The target is a UspA domain-containing protein from Rhodobacterales: MFKHIMIPVDLRLPDPVPKALKLAIKFARTDGARLTLVNVYGEQASDAPGGKAAEEMVAVLAREIGAGLGNPVDGIAIYSVDIAAEVDSILAKTAEEIEADLVVVGSHAPRLLDYIFSSHGGYLVRHSKASVFVVR

The starting binder is a nanobody: QVQLQESGGGLVQAGGSLRLSCAASGSISNIISMGWYRQAPGKLRELVAAIFSSGPILYADSVKGRFTISRDNAKNTVYLQMNSLKAEDTAVYYCNAVQFPDRDLPSYWGQGTQVTVSS

Computed backbone of the complex, before any changes:
Amino acid sequence: MFKHIMIPVDLRLPDPVPKALKLAIKFARTDGARLTLVNVYGEQASDAPGGKAAEEMVAVLAREIGAGLGNPVDGIAIYSVDIAAEVDSILAKTAEEIEADLVVVGSHAPRLLDYIFSSHGGYLVRHSKASVFVVR
Amino acid sequence: QVQLQESGGGLVQAGGSLRLSCAASGSISNIISMGWYRQAPGKLRELVAAIFSSGPILYADSVKGRFTISRDNAKNTVYLQMNSLKAEDTAVYYCNAVQFPDRDLPSYWGQGTQVTVSS
């Protein structure tokens, strides 16, 4: 059914494997889909991974998941000067660029939920062919 | 099922050192990462350090250069060497393991060990 699943991941979440990631892996396994992990990072938090560390962490996580899954799994880290303002549009643009047909979003991204369901800012809804699965 | 047992916490003066241990037991095949998280009162749990079965190691920026994670595969145990401890390192430290079984990625947590750094 799905061929390419995108999931935003937050490298500082209190749980290393949040429910959204578990469901994205389950969908990828069921459909034999490609999975892409996307981390959006900035410079605001002193205990957040920097750009090189964010790239390494998401890449390692993708390799470990891919080895266990048997499907292609990629990791992407994207810099944002203002994550709160830009994350929703960055994720929408990225989903289009990689041709994802499913985006799995956790409750830890409330701004993305507002963006997805807002007709005023609905770039993802208007320009993406992707289904969106929201995990609470 | 994976059981995790932390040890090595305690009270230490600022600038001091502690070594935490986490032993994994039970159905321990296919663990892809083990690591340490910490939670101070009123704050969210945060990553401290993680080691992947393939070898890569990650540290939180706040502990880089002061903390070292290591693994003894024969004992299924990870260690966290904590040097140059600061008051802000005071927290309950939790061991975590992530396993890649025939389903999703189950995650297991220890009960936690208190680290208190007095100034």

The site combines a target loop (L11 to V17) with helical stretches spanning L21 to R29 and A53 to L69. Both chains are numbered sequentially, with no antibody scheme, and mutations always refer to the binder. Every structure and binding outcome here is a model's prediction, not an experimental finding. The starting nanobody cannot be placed on the target with confidence.

What happens when D104N/L105T removes a charge and a greasy side chain from CDR3?

Result: The variant ranks lower than the start. Neither has a reliable pose, so contacts cannot explain the difference.

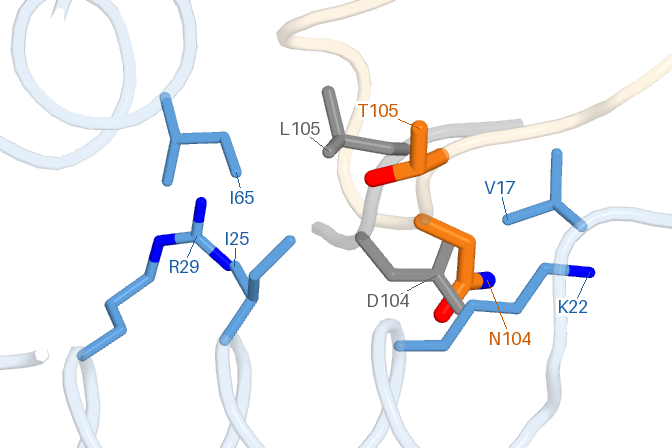
D104N/L105T near target V17, K22 and I25, with old side chains in gray, new ones in orange and target residues in blue. In every panel, a dashed line is a polar contact in that particular model; a bond that most other predictions lack is treated as absent in the text.

How does F52L/S107I fare, with one mutation in CDR2 and one in CDR3?

Result: It is predicted to bind worse. Its placement is also uncertain, leaving no structural explanation, and the start remains the best design so far.

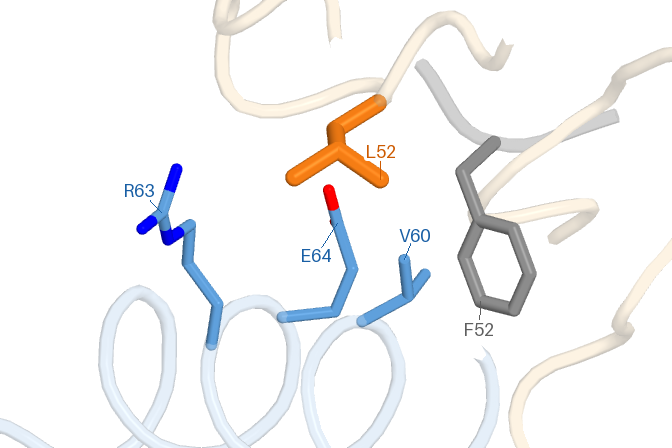
F52L with target V60, R63 and E64.

What about R103G/L105I in CDR3?

Result: This pair ranks higher and is carried forward. A pose emerges, with I105 against target V17, K22 and I25 and G103 grazing target R29. Removing an arginine may ease the approach to this positively charged helix, though neither mutation is tested alone.

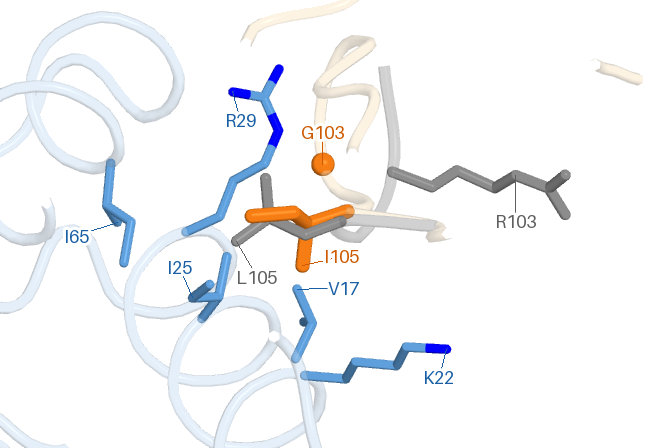
R103G/L105I with target V17, K22, I25 and R29.

What follows from I32R/S54H, in CDR1 and CDR2?

Result: Predicted binding is worse than for the best design so far. Before, I32 brushed target E64 and S54 hydrogen-bonded to it. Now there is no dependable pose, so the larger side chains may fit poorly here.

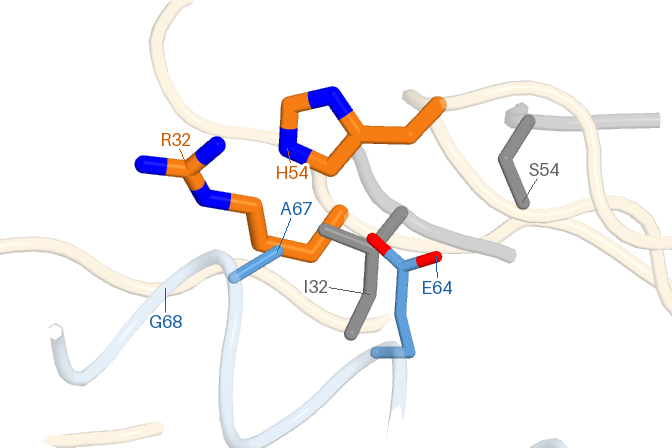
I32R/S54H with target E64, A67 and G68.

Does P106N, in CDR3, make a difference?

Result: The variant ranks far higher and becomes the best design so far. The proline only grazed target K22, and the asparagine only grazes V17 and K22. Elsewhere, binder I32 settles against target E64 as F52 leaves it, while framework Y37 hydrogen-bonds to the backbone of target L11 and framework L47 meets target R12. Removing proline's backbone constraint may let the whole nanobody seat differently.

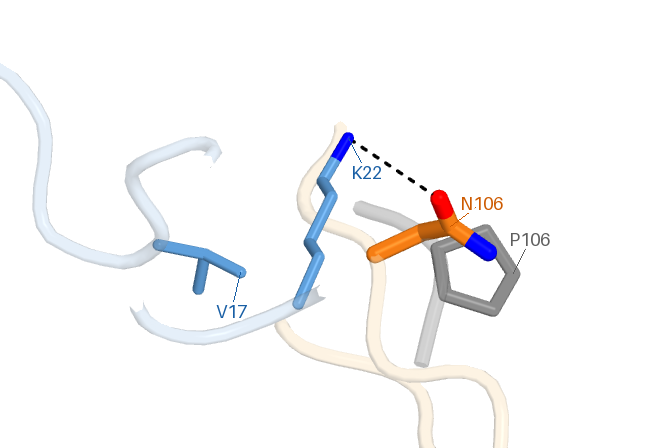
P106N with target V17 and K22.

How does S33M/L58F/F100L/I105L do, spanning all three CDRs?

Result: It ranks higher, and all four mutations are kept. M33 reaches target L11, where serine made no lasting contact. F58 extends leucine's contact with target M57 to E56 and V60. L100 keeps target I65 and G68 but gives up I25 and L69, while L105 keeps target V17, L21 and I25 but leaves K22 and I65.

Binder F52 also returns to target E64, which gains hydrogen bonds from S53 and the S54 backbone. Broader coverage around CDR1 and CDR2 plausibly helps, but no single mutation can take the credit.

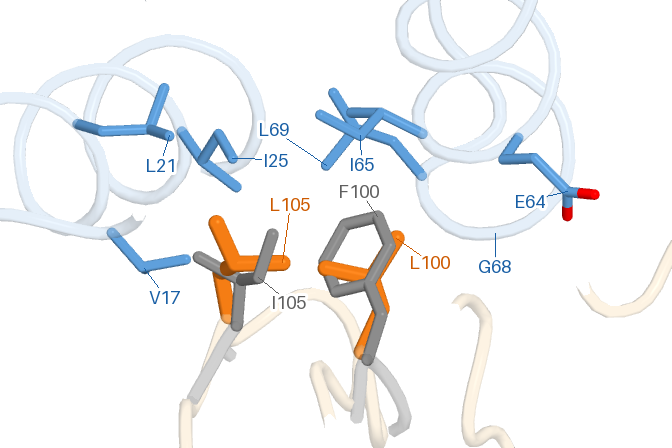
F100L/I105L with target V17, L21, I25, I65 and G68.

What comes of N30G/M33S/I57L/N106D, again across the CDRs?

Result: The variant is predicted to bind worse. Binder positions 30 and 57 have no stable contact before or after. D106 gains a salt bridge to target K22, but S33 loses target L11, as does binder Y37, and binder E46 nears the like-charged target D47. These costs seem to outweigh the new bridge.

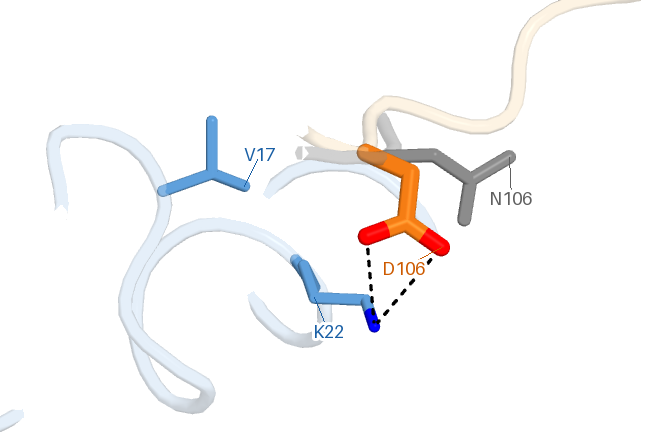
N106D with target V17 and K22.

What if S54G/L105A shrinks a side chain in both CDR2 and CDR3?

Result: It ranks lower. G54 loses serine's hydrogen bonds to target E64, and A105 only skims target V17, K22 and I25, where leucine nestled against V17, L21 and I25. Either loss could matter, and new contacts with target D15 and P16 apparently do not compensate.

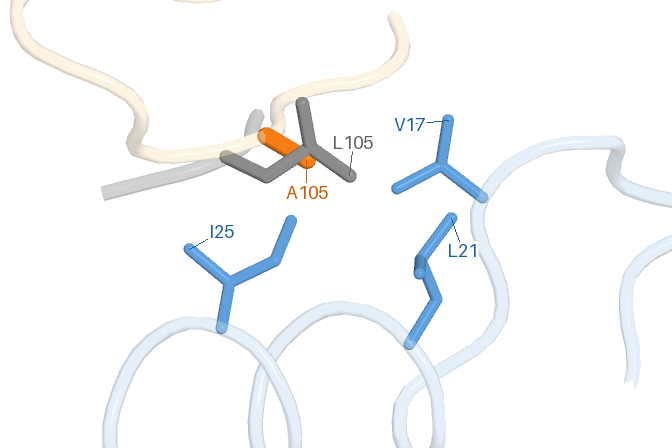
L105A with target V17, L21 and I25.

How does CDR2 respond to S54E/F58Y?

Result: Predicted binding is far worse. E54 replaces hydrogen bonds to target E64 with a negative charge beside it, a likely repulsion. Y58 lies against target R12 instead of E56, M57 and V60, and binder D104 loses its salt bridge to target K26.

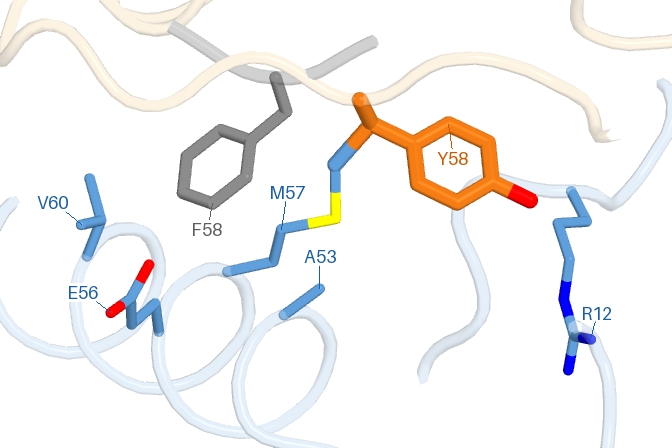
F58Y with target R12, E56, M57 and V60.

Where does I32M/S54H/D104N/L105F land, with mutations in every CDR?

Result: It ranks far lower. M32 still rests on target E64, and H54 still hydrogen-bonds to it, though no longer through the backbone. Neutral N104 loses the bridge to target K26, and bulky F105 trades target L21 for I65. Binder M33 and Y37 also let go of target L11, so the cause may be spread across the interface.

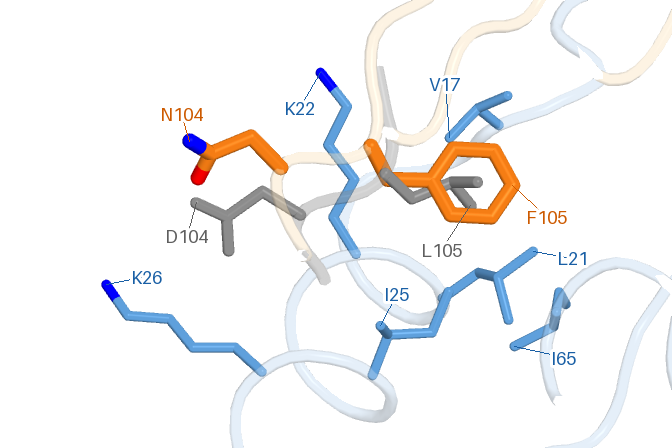
D104N/L105F with target L21, I25, K26 and I65.

What is the effect of S54D/F58I/V98T/L100I, in CDR2 and CDR3?

Result: This variant is predicted to bind far worse. D54 forms a salt bridge with target R63, but sits near the negative target E64 and loses serine's hydrogen bonds to it. I58 retains only target M57, I100 retains only target I65, and T98 touches target V17 as valine did. Repulsion and thinner packing are both plausible causes.

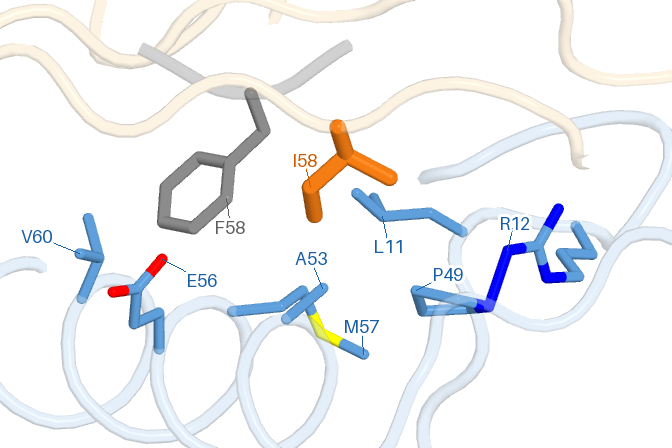
F58I with target E56, M57 and V60.

What does F52L do alone in CDR2?

Result: It ranks lower. Phenylalanine spans target L11, V60, L61 and E64, whereas leucine reaches only V60. The ring appears to bridge the target's loop and helix in a way the smaller side chain cannot.

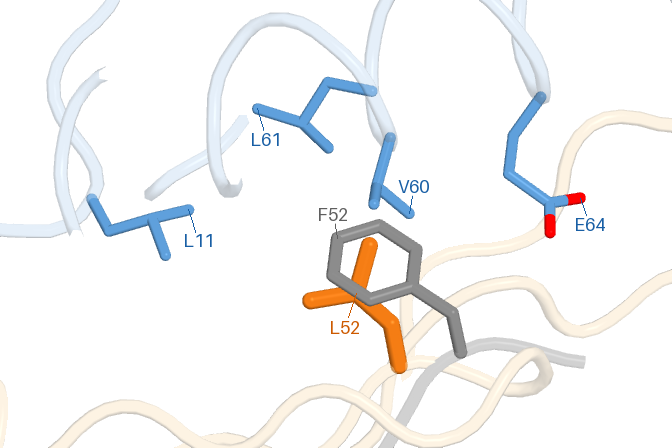
F52L with target L11, V60, L61 and E64.

How about N96I, at the base of CDR3?

Result: The ranking is about the same, and N96 stays. Isoleucine sits more snugly on target P16, which asparagine hardly reaches, but that extra hydrophobic contact brings no clear predicted benefit.

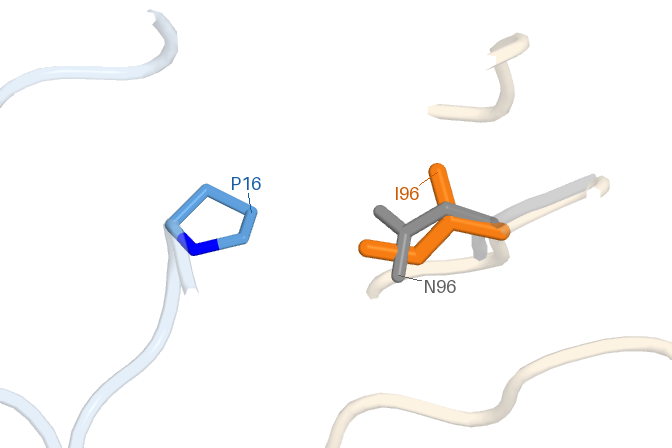
N96I with target P16.

What happens with F58S/G103V, in CDR2 and CDR3?

Result: The pair ranks far lower. Glycine lightly touched target I25, R29 and L69, while V103 makes a backbone hydrogen bond to R29. S58, however, gives up target E56, M57 and V60, and neighboring CDR2 contacts with target E64 are lost. Removing the ring is a likely cause, though valine may also constrain CDR3.

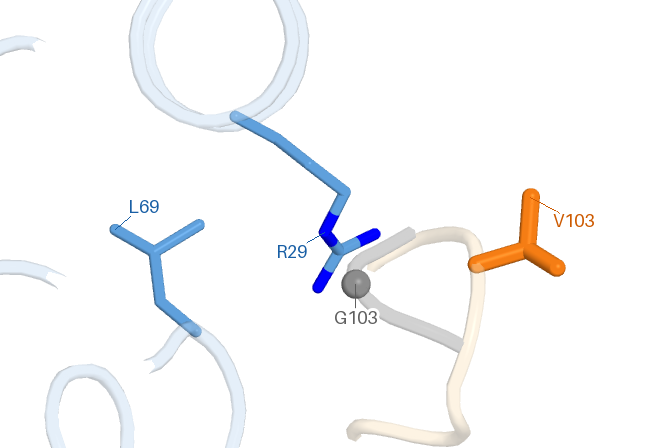
G103V with target R29 and L69.

How does S29F/M33V play out in CDR1?

Result: Predicted binding is far worse. Binder position 29 has no consistent contact either way. V33 fails to reach target L11, and binder Y37 and F52 lose it too. As with M33S, a shorter side chain accompanies a looser hold on this loop, suggesting that methionine's length matters.

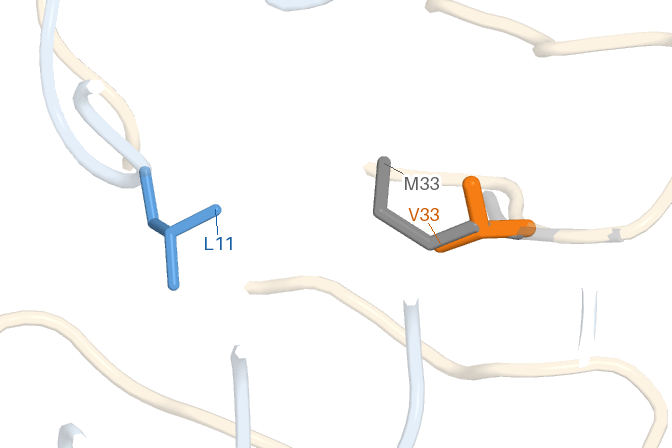
M33V with target L11.

What does I32H do on its own in CDR1?

Result: It ranks far lower. Isoleucine lies against target E64, whereas histidine scarcely meets it, and the hydrogen bonds to E64 from binder S53 and the S54 backbone disappear. I32 may help hold the glutamate where CDR2 can reach it.

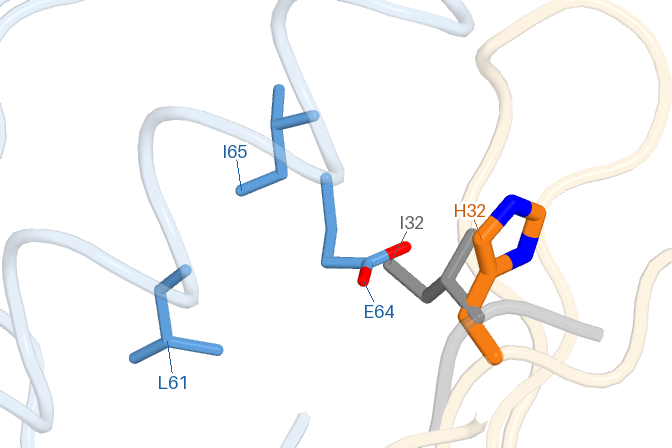
I32H with target L61, E64 and I65.

The best design overall carries S33M/L58F/F100L/R103G/P106N, with position 105 back at its original leucine. It ranks far higher than the start and has a confidently predicted interface: QVQLQESGGGLVQAGGSLRLSCAASGSISNIIMMGWYRQAPGKLRELVAAIFSSGPIFYADSVKGRFTISRDNAKNTVYLQMNSLKAEDTAVYYCNAVQLPDGDLNSYWGQGTQVTVSS

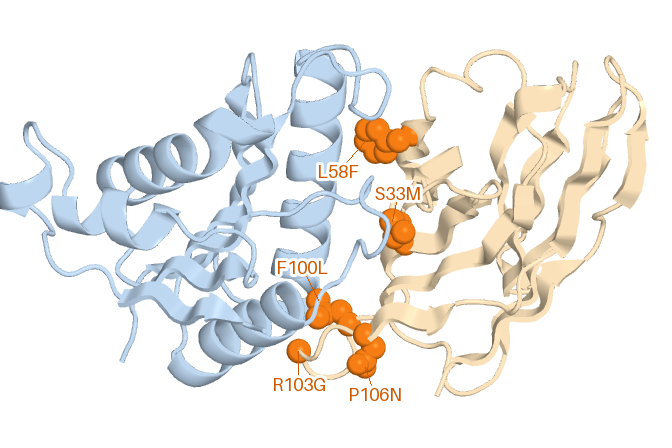
The final complex, with the target in pale blue, the binder in pale orange and side chains that differ from the start as orange spheres.

The predictions favor a binder that holds the target's loop and helices together. Around target E64, they favor isoleucine at binder position 32 and small, neutral hydrogen-bond donors at 53 and 54. Broad phenylalanines at 52 and 58 cover the helix around target V60, and F52 joins the long M33 on target L11. Framework Y37, L44, R45, L47 and W109 line the target loop from L11 to P16.

In CDR3, medium-sized aliphatic side chains are favored, with L100 on target I65 and L105 on target V17, L21 and I25. D104 pairs with target K26, and the best design has glycine at 103 and asparagine instead of proline at 106.

The predictions argue against acids at binder position 54, histidine at 32, shorter side chains at 33, loss of either phenylalanine, and tiny, polar or aromatic residues at 105. The evidence is clearest for positions 32, 52 and 106, which are tested singly, while the other preferences are inferred from combined mutations.